# Reading a minibinder interface on a Snodgrassella phage protein

The target is an HK97 gp10 family phage protein from Snodgrassella, or possibly one domain of it: MTMVDFERVCLASLGRVAAKAREGERKEILAVVKRLANELEAATNGLLKVRTPKGVGSYDFEGCDYFWIDLENAETKGRQDLVQFETKFGGYPVRISYLHDSKSRTNFTAVAKNRKSLENSLAKMLYSPVIAELIYSLMNEQRPVNGDEYD

The starting design is a 69-residue minibinder: MKTLEELLEEFREFAEAFLKLIREFVEELKKNGELSEEKFSEYRFNFIFYINFLKNVAERIEQAIKRMQ

Backbone model:
């Protein structure tokens, strides 16, 4: 005898409602990240290219998604991780982490509950001396003298 | 462009920071027997951070080795 599993049906319906409520937040978060990427590329006159790869070990079992902003020097192809994000069901809160101390290699983590908090956290990151030095160092990389390519 | 030696040193430094995080995690498990969901989530996020940094430095190391050939 096949019985309707009312609990499973209810949970599925609640999941659909939660996902729809999160769609606006997801679009907003992605737009902020995209704007940051575009502005970083513009601020460096295209020398630094921005990539947003998914993080190693990303797993959406509990609705968590992990992604990054990485920077690449377009001339040298040098790369530098900038910031990691975690979203749940594509929405807020957004956990953010970036390098805090270049000597101990410890990270700084913040939790952004809305758009303003997310933007403020990213601005604080860009203002950080450690992050400013990472960006500056990547921008001023020099091409190898004896690379294996013809230039 | 960072030299191979500089990249290897960077890799070692990140690995040491990651080991410190691992030790803190193990010590907290021993002390409390279990972690709250929020605390576990924080460790997971930080583990992924360091694994990803180590992966990217390793890729840069590989690229540096290829340029030497």

The site is mostly β-strands, with aromatic residues such as Y66 and W68 among charged ones such as D81, E86, R95 and R105. The binder's second helix makes most of the contacts, while its first helix reaches target R105.

All structures and binding outcomes here are computed, and none comes from an assay. Each design is compared with the working design, the best one up to that point.

## Design 1: E13R and N46E

Problem: Binder E13 forms a salt bridge with target R105, and binder N46 hydrogen-bonds to target N107. Is the E13R/N46E variant predicted to be a stronger binder?

Solution: No, a weaker one. E46 hydrogen-bonds to target N107 and T109, but R13 sets a positive charge against R105, and binder R44 loses its salt bridge with target E62. Repulsion is a plausible cause, though neither swap is isolated. Both are dropped.

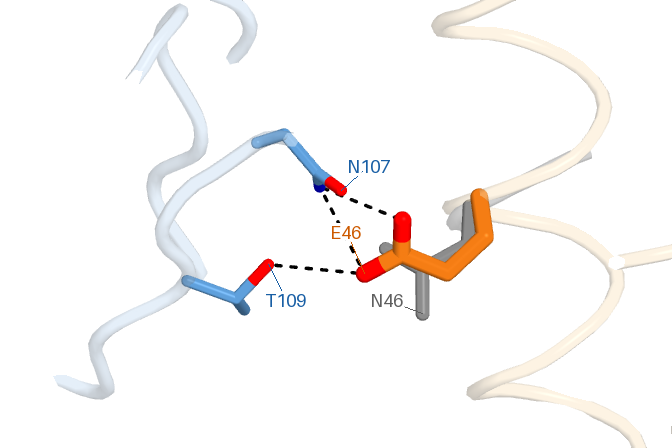
N46E beside target N107 and T109, with the old side chain gray, the new one orange and target residues blue. Each close-up shows one of several predicted models, with close polar atoms joined by dashes; only those that persist from model to model count as bonds in the text.

## Design 2: K2R and N56E

Problem: Binder K2 only grazes target E141, while binder N56 rests against target D81 and hydrogen-bonds to it. Are these swaps likely to harm predicted binding?

Solution: Yes, likely very harmful, and no reliable pose emerges. Putting a carboxylate beside D81 may be the trouble, although K2R could contribute. The working design stands.

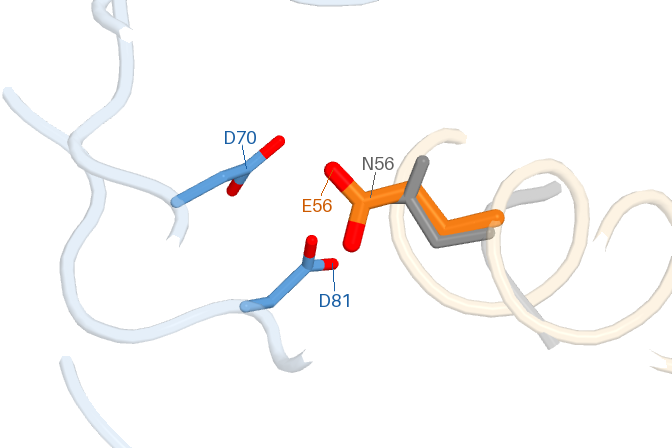
N56E laid onto the earlier design's pose, near target D70 and D81.

## Design 3: F45R

Problem: Binder F45 lies against target Y66, Q84, E86, R95, I96, S97 and T109, with a backbone hydrogen bond involving Q84. True or false: F45R would cost the binder some of its predicted binding.

Solution: False; it is predicted to gain binding. R45 touches fewer residues and sits near the like-charged R95, but keeps the Q84 bond and forms a salt bridge with E86. Binder R44 also switches from target E62 to E86. This largely polar patch seems to favor charge pairing over a bare ring. F45R enters the working design.

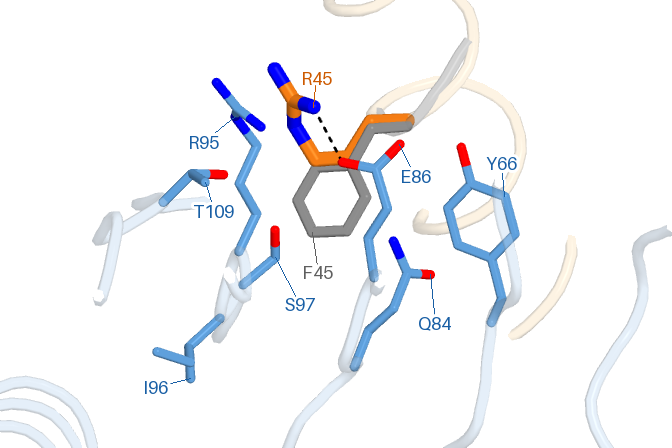
F45R among target Y66, Q84, E86 and R95.

## Design 4: F14V and R44Y

Problem: Binder F14 contacts target L99 and R105. Binder R44 hydrogen-bonds to target Y66 and pairs with E86. Do these swaps reduce the computed affinity?

Solution: Yes, they reduce it sharply, and the binder cannot be placed with confidence. Valine has much less reach than phenylalanine, and tyrosine lacks arginine's charge, so either could be responsible. Neither is kept.

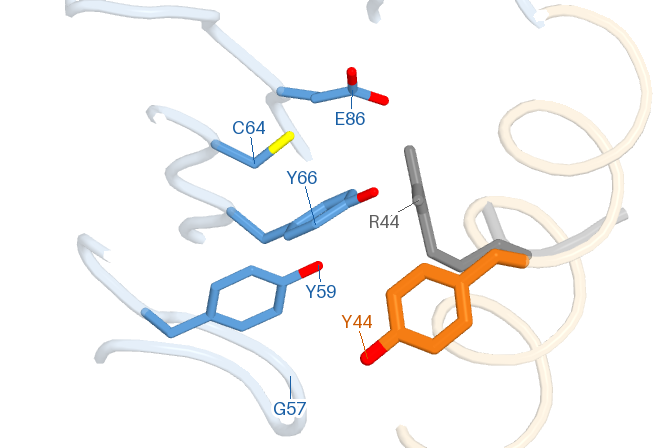
R44Y near target C64, Y66 and E86.

## Design 5: E10G and R45F

Problem: Binder E10 leans on target R105, and binder R45 forms its salt bridge with target E86. Tighter or looser predicted binding after E10G and R45F?

Solution: Much looser, with no dependable pose. R45F undoes the earlier gain, but the starting design docks with F45, so glycine may add damage by destabilizing the first helix. The working design is unchanged.

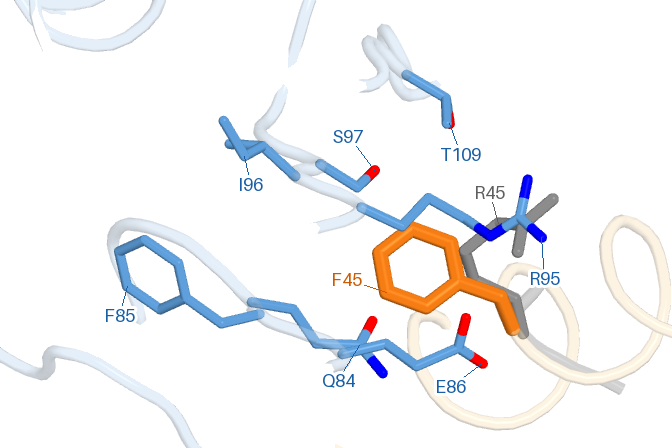
R45F beside target Q84, E86 and R95.

## Design 6: E10Q and R44I

Problem: Binder E10 touches target R105, while binder R44 engages target Y66 and E86. Is the E10Q/R44I variant predicted to bind more strongly?

Solution: No, far more weakly, and its pose is uncertain. Glutamine removes a negative charge near R105, and isoleucine can make neither of R44's polar bonds. The effects cannot be separated, and both swaps are discarded.

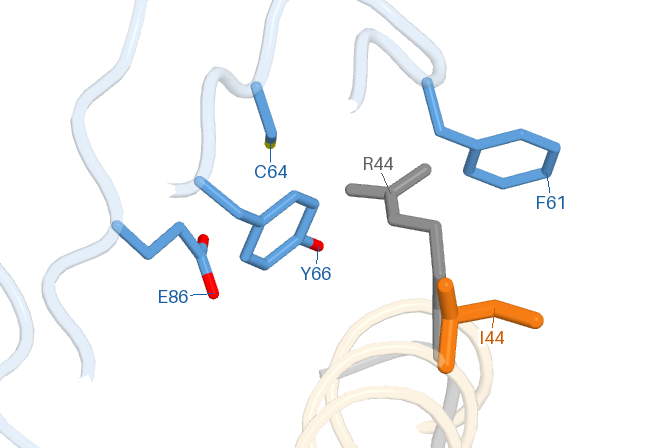
R44I near target F61, Y66 and E86.

## Design 7: F49W

Problem: Binder F49 sits against target Q84, S97, Y98 and N107, with a backbone hydrogen bond involving Q84. Is F49W likely to harm computed binding?

Solution: Yes, likely very harmful. W49 keeps those contacts and adds target L99, which binder F53 now touches too, while binder R45 loses its Q84 bond. The larger ring may crowd its neighbors in this setting, though the contacts alone hardly explain so large a drop. The working design keeps F49.

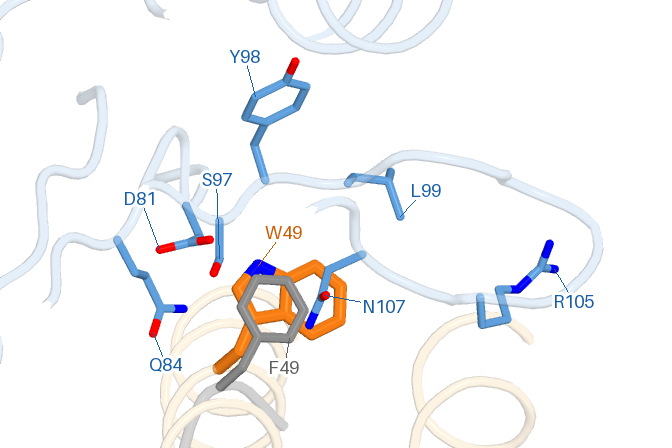
F49W among target Q84, S97, L99 and N107.

## Design 8: F14Q

Problem: Binder F14 rests on target L99 and R105. True or false: F14Q would cost the binder some of its predicted binding.

Solution: True, much of it is lost in the prediction. Q14 touches only R105, and the salt bridge between binder R44 and target E86 disappears. A broad aromatic face probably suits arginine's flat guanidinium group better than a small amide does. The swap is dropped.

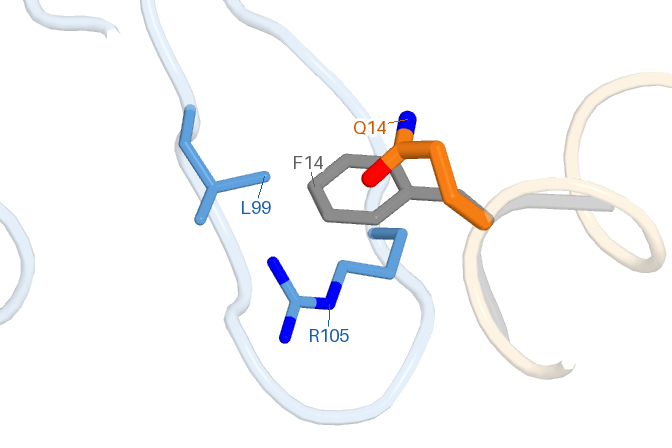
F14Q beside target L99 and R105.

## Design 9: I48K

Problem: Binder I48 nestles against the rings of target Y66 and W68. Does I48K reduce the modelled affinity?

Solution: Yes, it reduces it greatly. K48 keeps Y66 but loses W68, and binder R44 gives up its polar bonds to target Y66 and E86. These rings likely prefer a branched hydrocarbon to a flexible, charged chain. I48 stays.

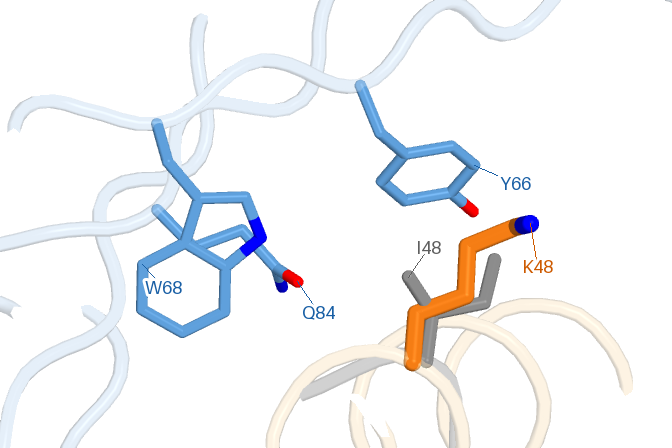
I48K near target Y66, W68 and Q84.

## Design 10: R45F and F53T

Problem: Binder R45 pairs with target E86, and binder F53 lies against target D81. Tighter or looser predicted binding after R45F and F53T?

Solution: Looser. F45 recovers its broad contacts, but both salt bridges to E86 vanish, and T53 scarcely reaches D81. Design 3 suggests that R45F accounts for at least some of the loss, leaving threonine's share unknown. Neither swap is kept.

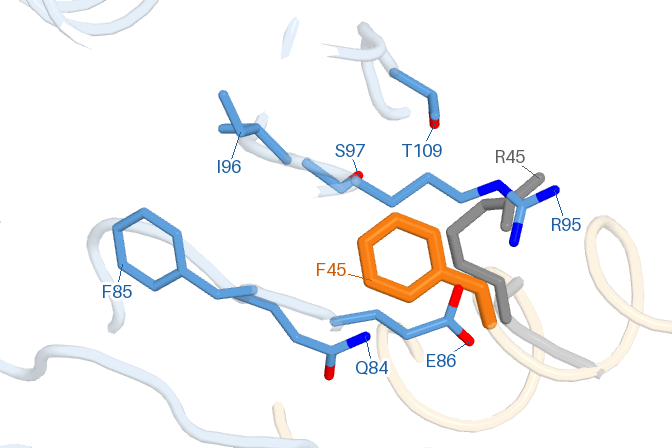
R45F among target E86, R95, S97 and T109.

## Design 11: F49W and F53I

Problem: Binder F49 contacts target Q84, S97, Y98 and N107, and binder F53 contacts target D81. Is the F49W/F53I variant predicted to be a stronger binder?

Solution: Yes, stronger. W49 trades Y98 for target L99, and I53 still touches D81. Binder R45 keeps its Q84 bond and gains target T109, although binder R44 lets go of target E86. Since F49W alone fares badly, the smaller isoleucine one helical turn away may make room for tryptophan. F53I is never tried alone, and the pair joins the working design.

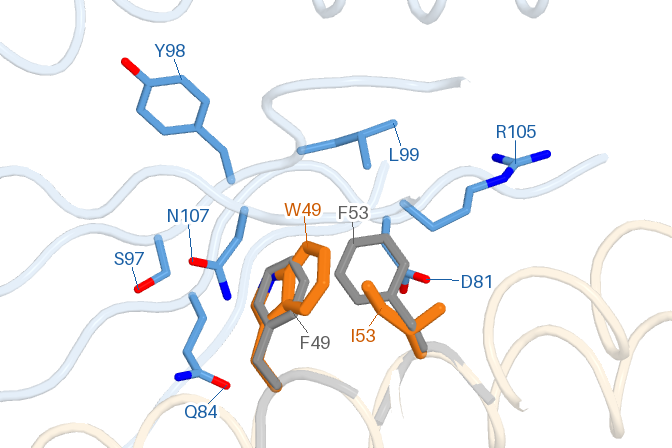
F49W and F53I near target D81, Q84, L99 and N107.

## Design 12: E37K and R45Q

Problem: Binder E37 sits near the like-charged target E62. Binder R45 pairs with target E86 and touches Y66, R95 and T109. Are these swaps likely to harm predicted binding?

Solution: Yes, likely very harmful. K37 merely brushes E62. Q45 hydrogen-bonds to target R95 and S97, but the E86 salt bridge goes, as do the backbone bonds linking binder positions 45 and 49 with target Q84. Losing R45 is the likelier cause, though it is not isolated. Both swaps are dropped.

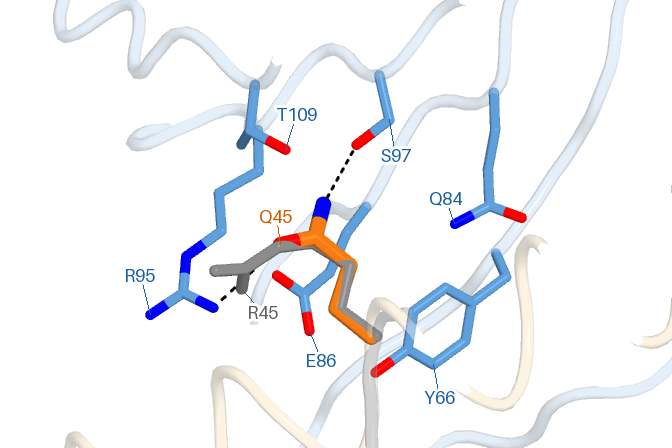
R45Q among target Q84, E86, R95 and S97.

## Design 13: F14W and R60Q

Problem: Binder F14 touches target L99 and R105. Binder R60 rests on target R79 and hydrogen-bonds to its backbone. True or false: these swaps would cost the binder some of its predicted binding.

Solution: False; predicted binding improves. W14 contacts only R105, which binder E13 now also lies against, and Q60 stays on R79 without the hydrogen bond. A wider ring may cover R105 better, and glutamine removes a positive charge beside R79. Either could explain the gain, and both are carried forward.

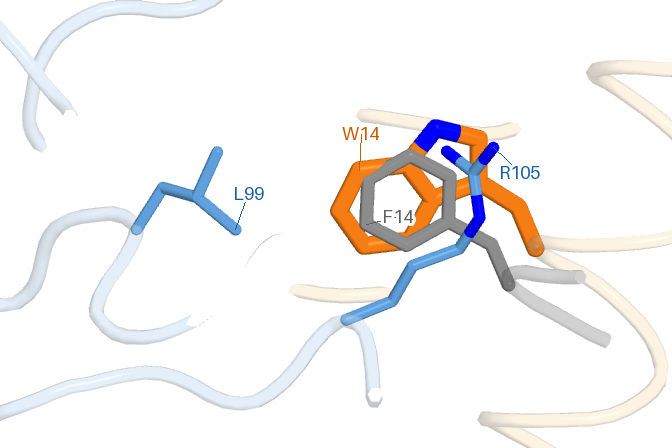
F14W beside target L99 and R105.

## Design 14: W14Y and Q60W

Problem: Binder W14 lies against target R105, and binder Q60 against target R79. Do W14Y and Q60W reduce the computed affinity?

Solution: Yes, they reduce it. Both new residues keep the same partners, but binder W49, I51 and E59 lose their contacts with target T106, V56 and R79, respectively. The binder may have shifted slightly, though which swap is responsible is unclear. The working design stands.

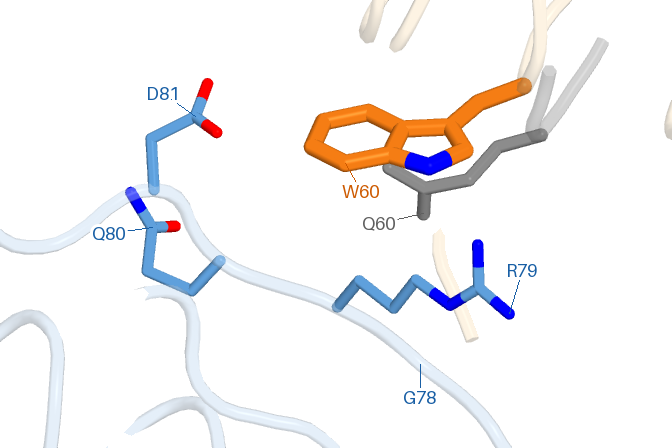
Q60W near target R79, Q80 and D81.

## Design 15: M1Y and R45E

Problem: Binder M1 touches target P144 and Y150 and shares a backbone hydrogen bond with Q142. Binder R45 pairs with target E86. Tighter or looser predicted binding after M1Y and R45E?

Solution: Much looser, and no trustworthy pose is found. Glutamate would turn the attraction to E86 into repulsion, which target R95 nearby may not offset. M1Y could also play a part, and neither is kept.

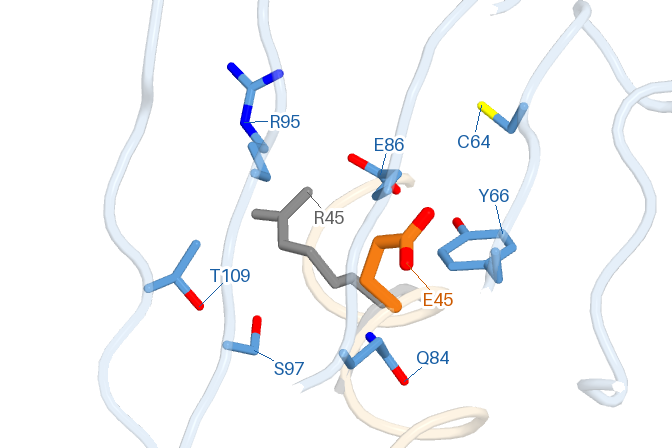
R45E laid onto the earlier design's pose, near target Q84, E86 and R95.

## Design 16: N56W

Problem: Binder N56 rests on target R79 and hydrogen-bonds to D81. Is the N56W variant predicted to be a stronger binder?

Solution: No, a far weaker one, without a credible pose. Tryptophan is probably too bulky for a spot where a small amide bonds to D81. N56 stays.

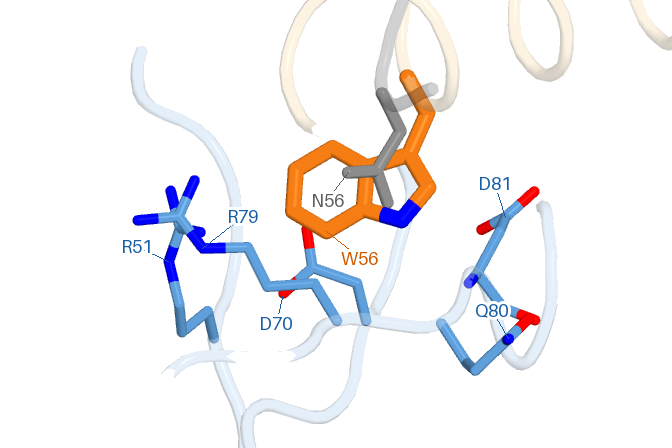
N56W near target R79, Q80 and D81.

## What this target wants

The best overall is design 13, which carries F14W, F45R, F49W, F53I and R60Q. Its modelled interface is confident, and it is predicted to bind far better than the starting design: MKTLEELLEEFREWAEAFLKLIREFVEELKKNGELSEEKFSEYRRNFIWYINILKNVAEQIEQAIKRMQ

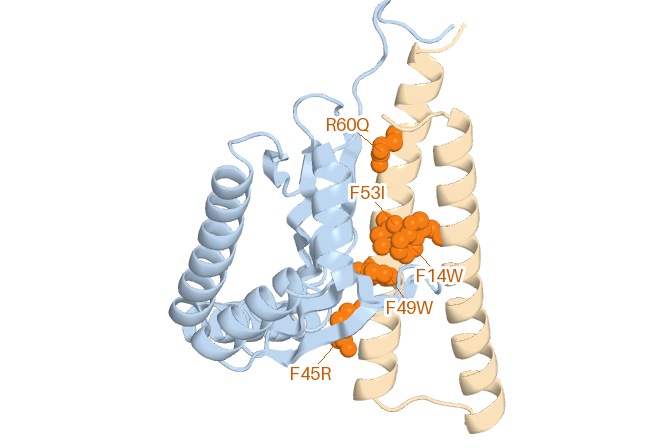
The whole final complex, with the target pale blue, the binder pale orange and the side chains that differ from the start as orange spheres.

Along the binder's second helix, the predictions favor arginine at 45 to pair with target E86, a branched hydrophobic residue at 48 against target Y66 and W68, and a small neutral hydrogen-bond donor at 56 for target D81. They favor tryptophan at 49, against target Q84, L99 and N107, when isoleucine accompanies it at 53.

On the first helix, they favor a large aromatic at 14 facing target R105. Evidence for binder E10, E13, R44 and Q60 comes only from paired swaps, but it points to acids near target R105, arginine near target Y66 and a neutral amide beside target R79.

The predictions argue against lysine at 48, glutamine at 14, tryptophan at 56, and W49 alongside F53. Less directly, they discourage new like charges facing target D81, E86 or R105. They also warn against judging a side chain by how much it touches, since F45 contacts more of the target than the R45 they prefer.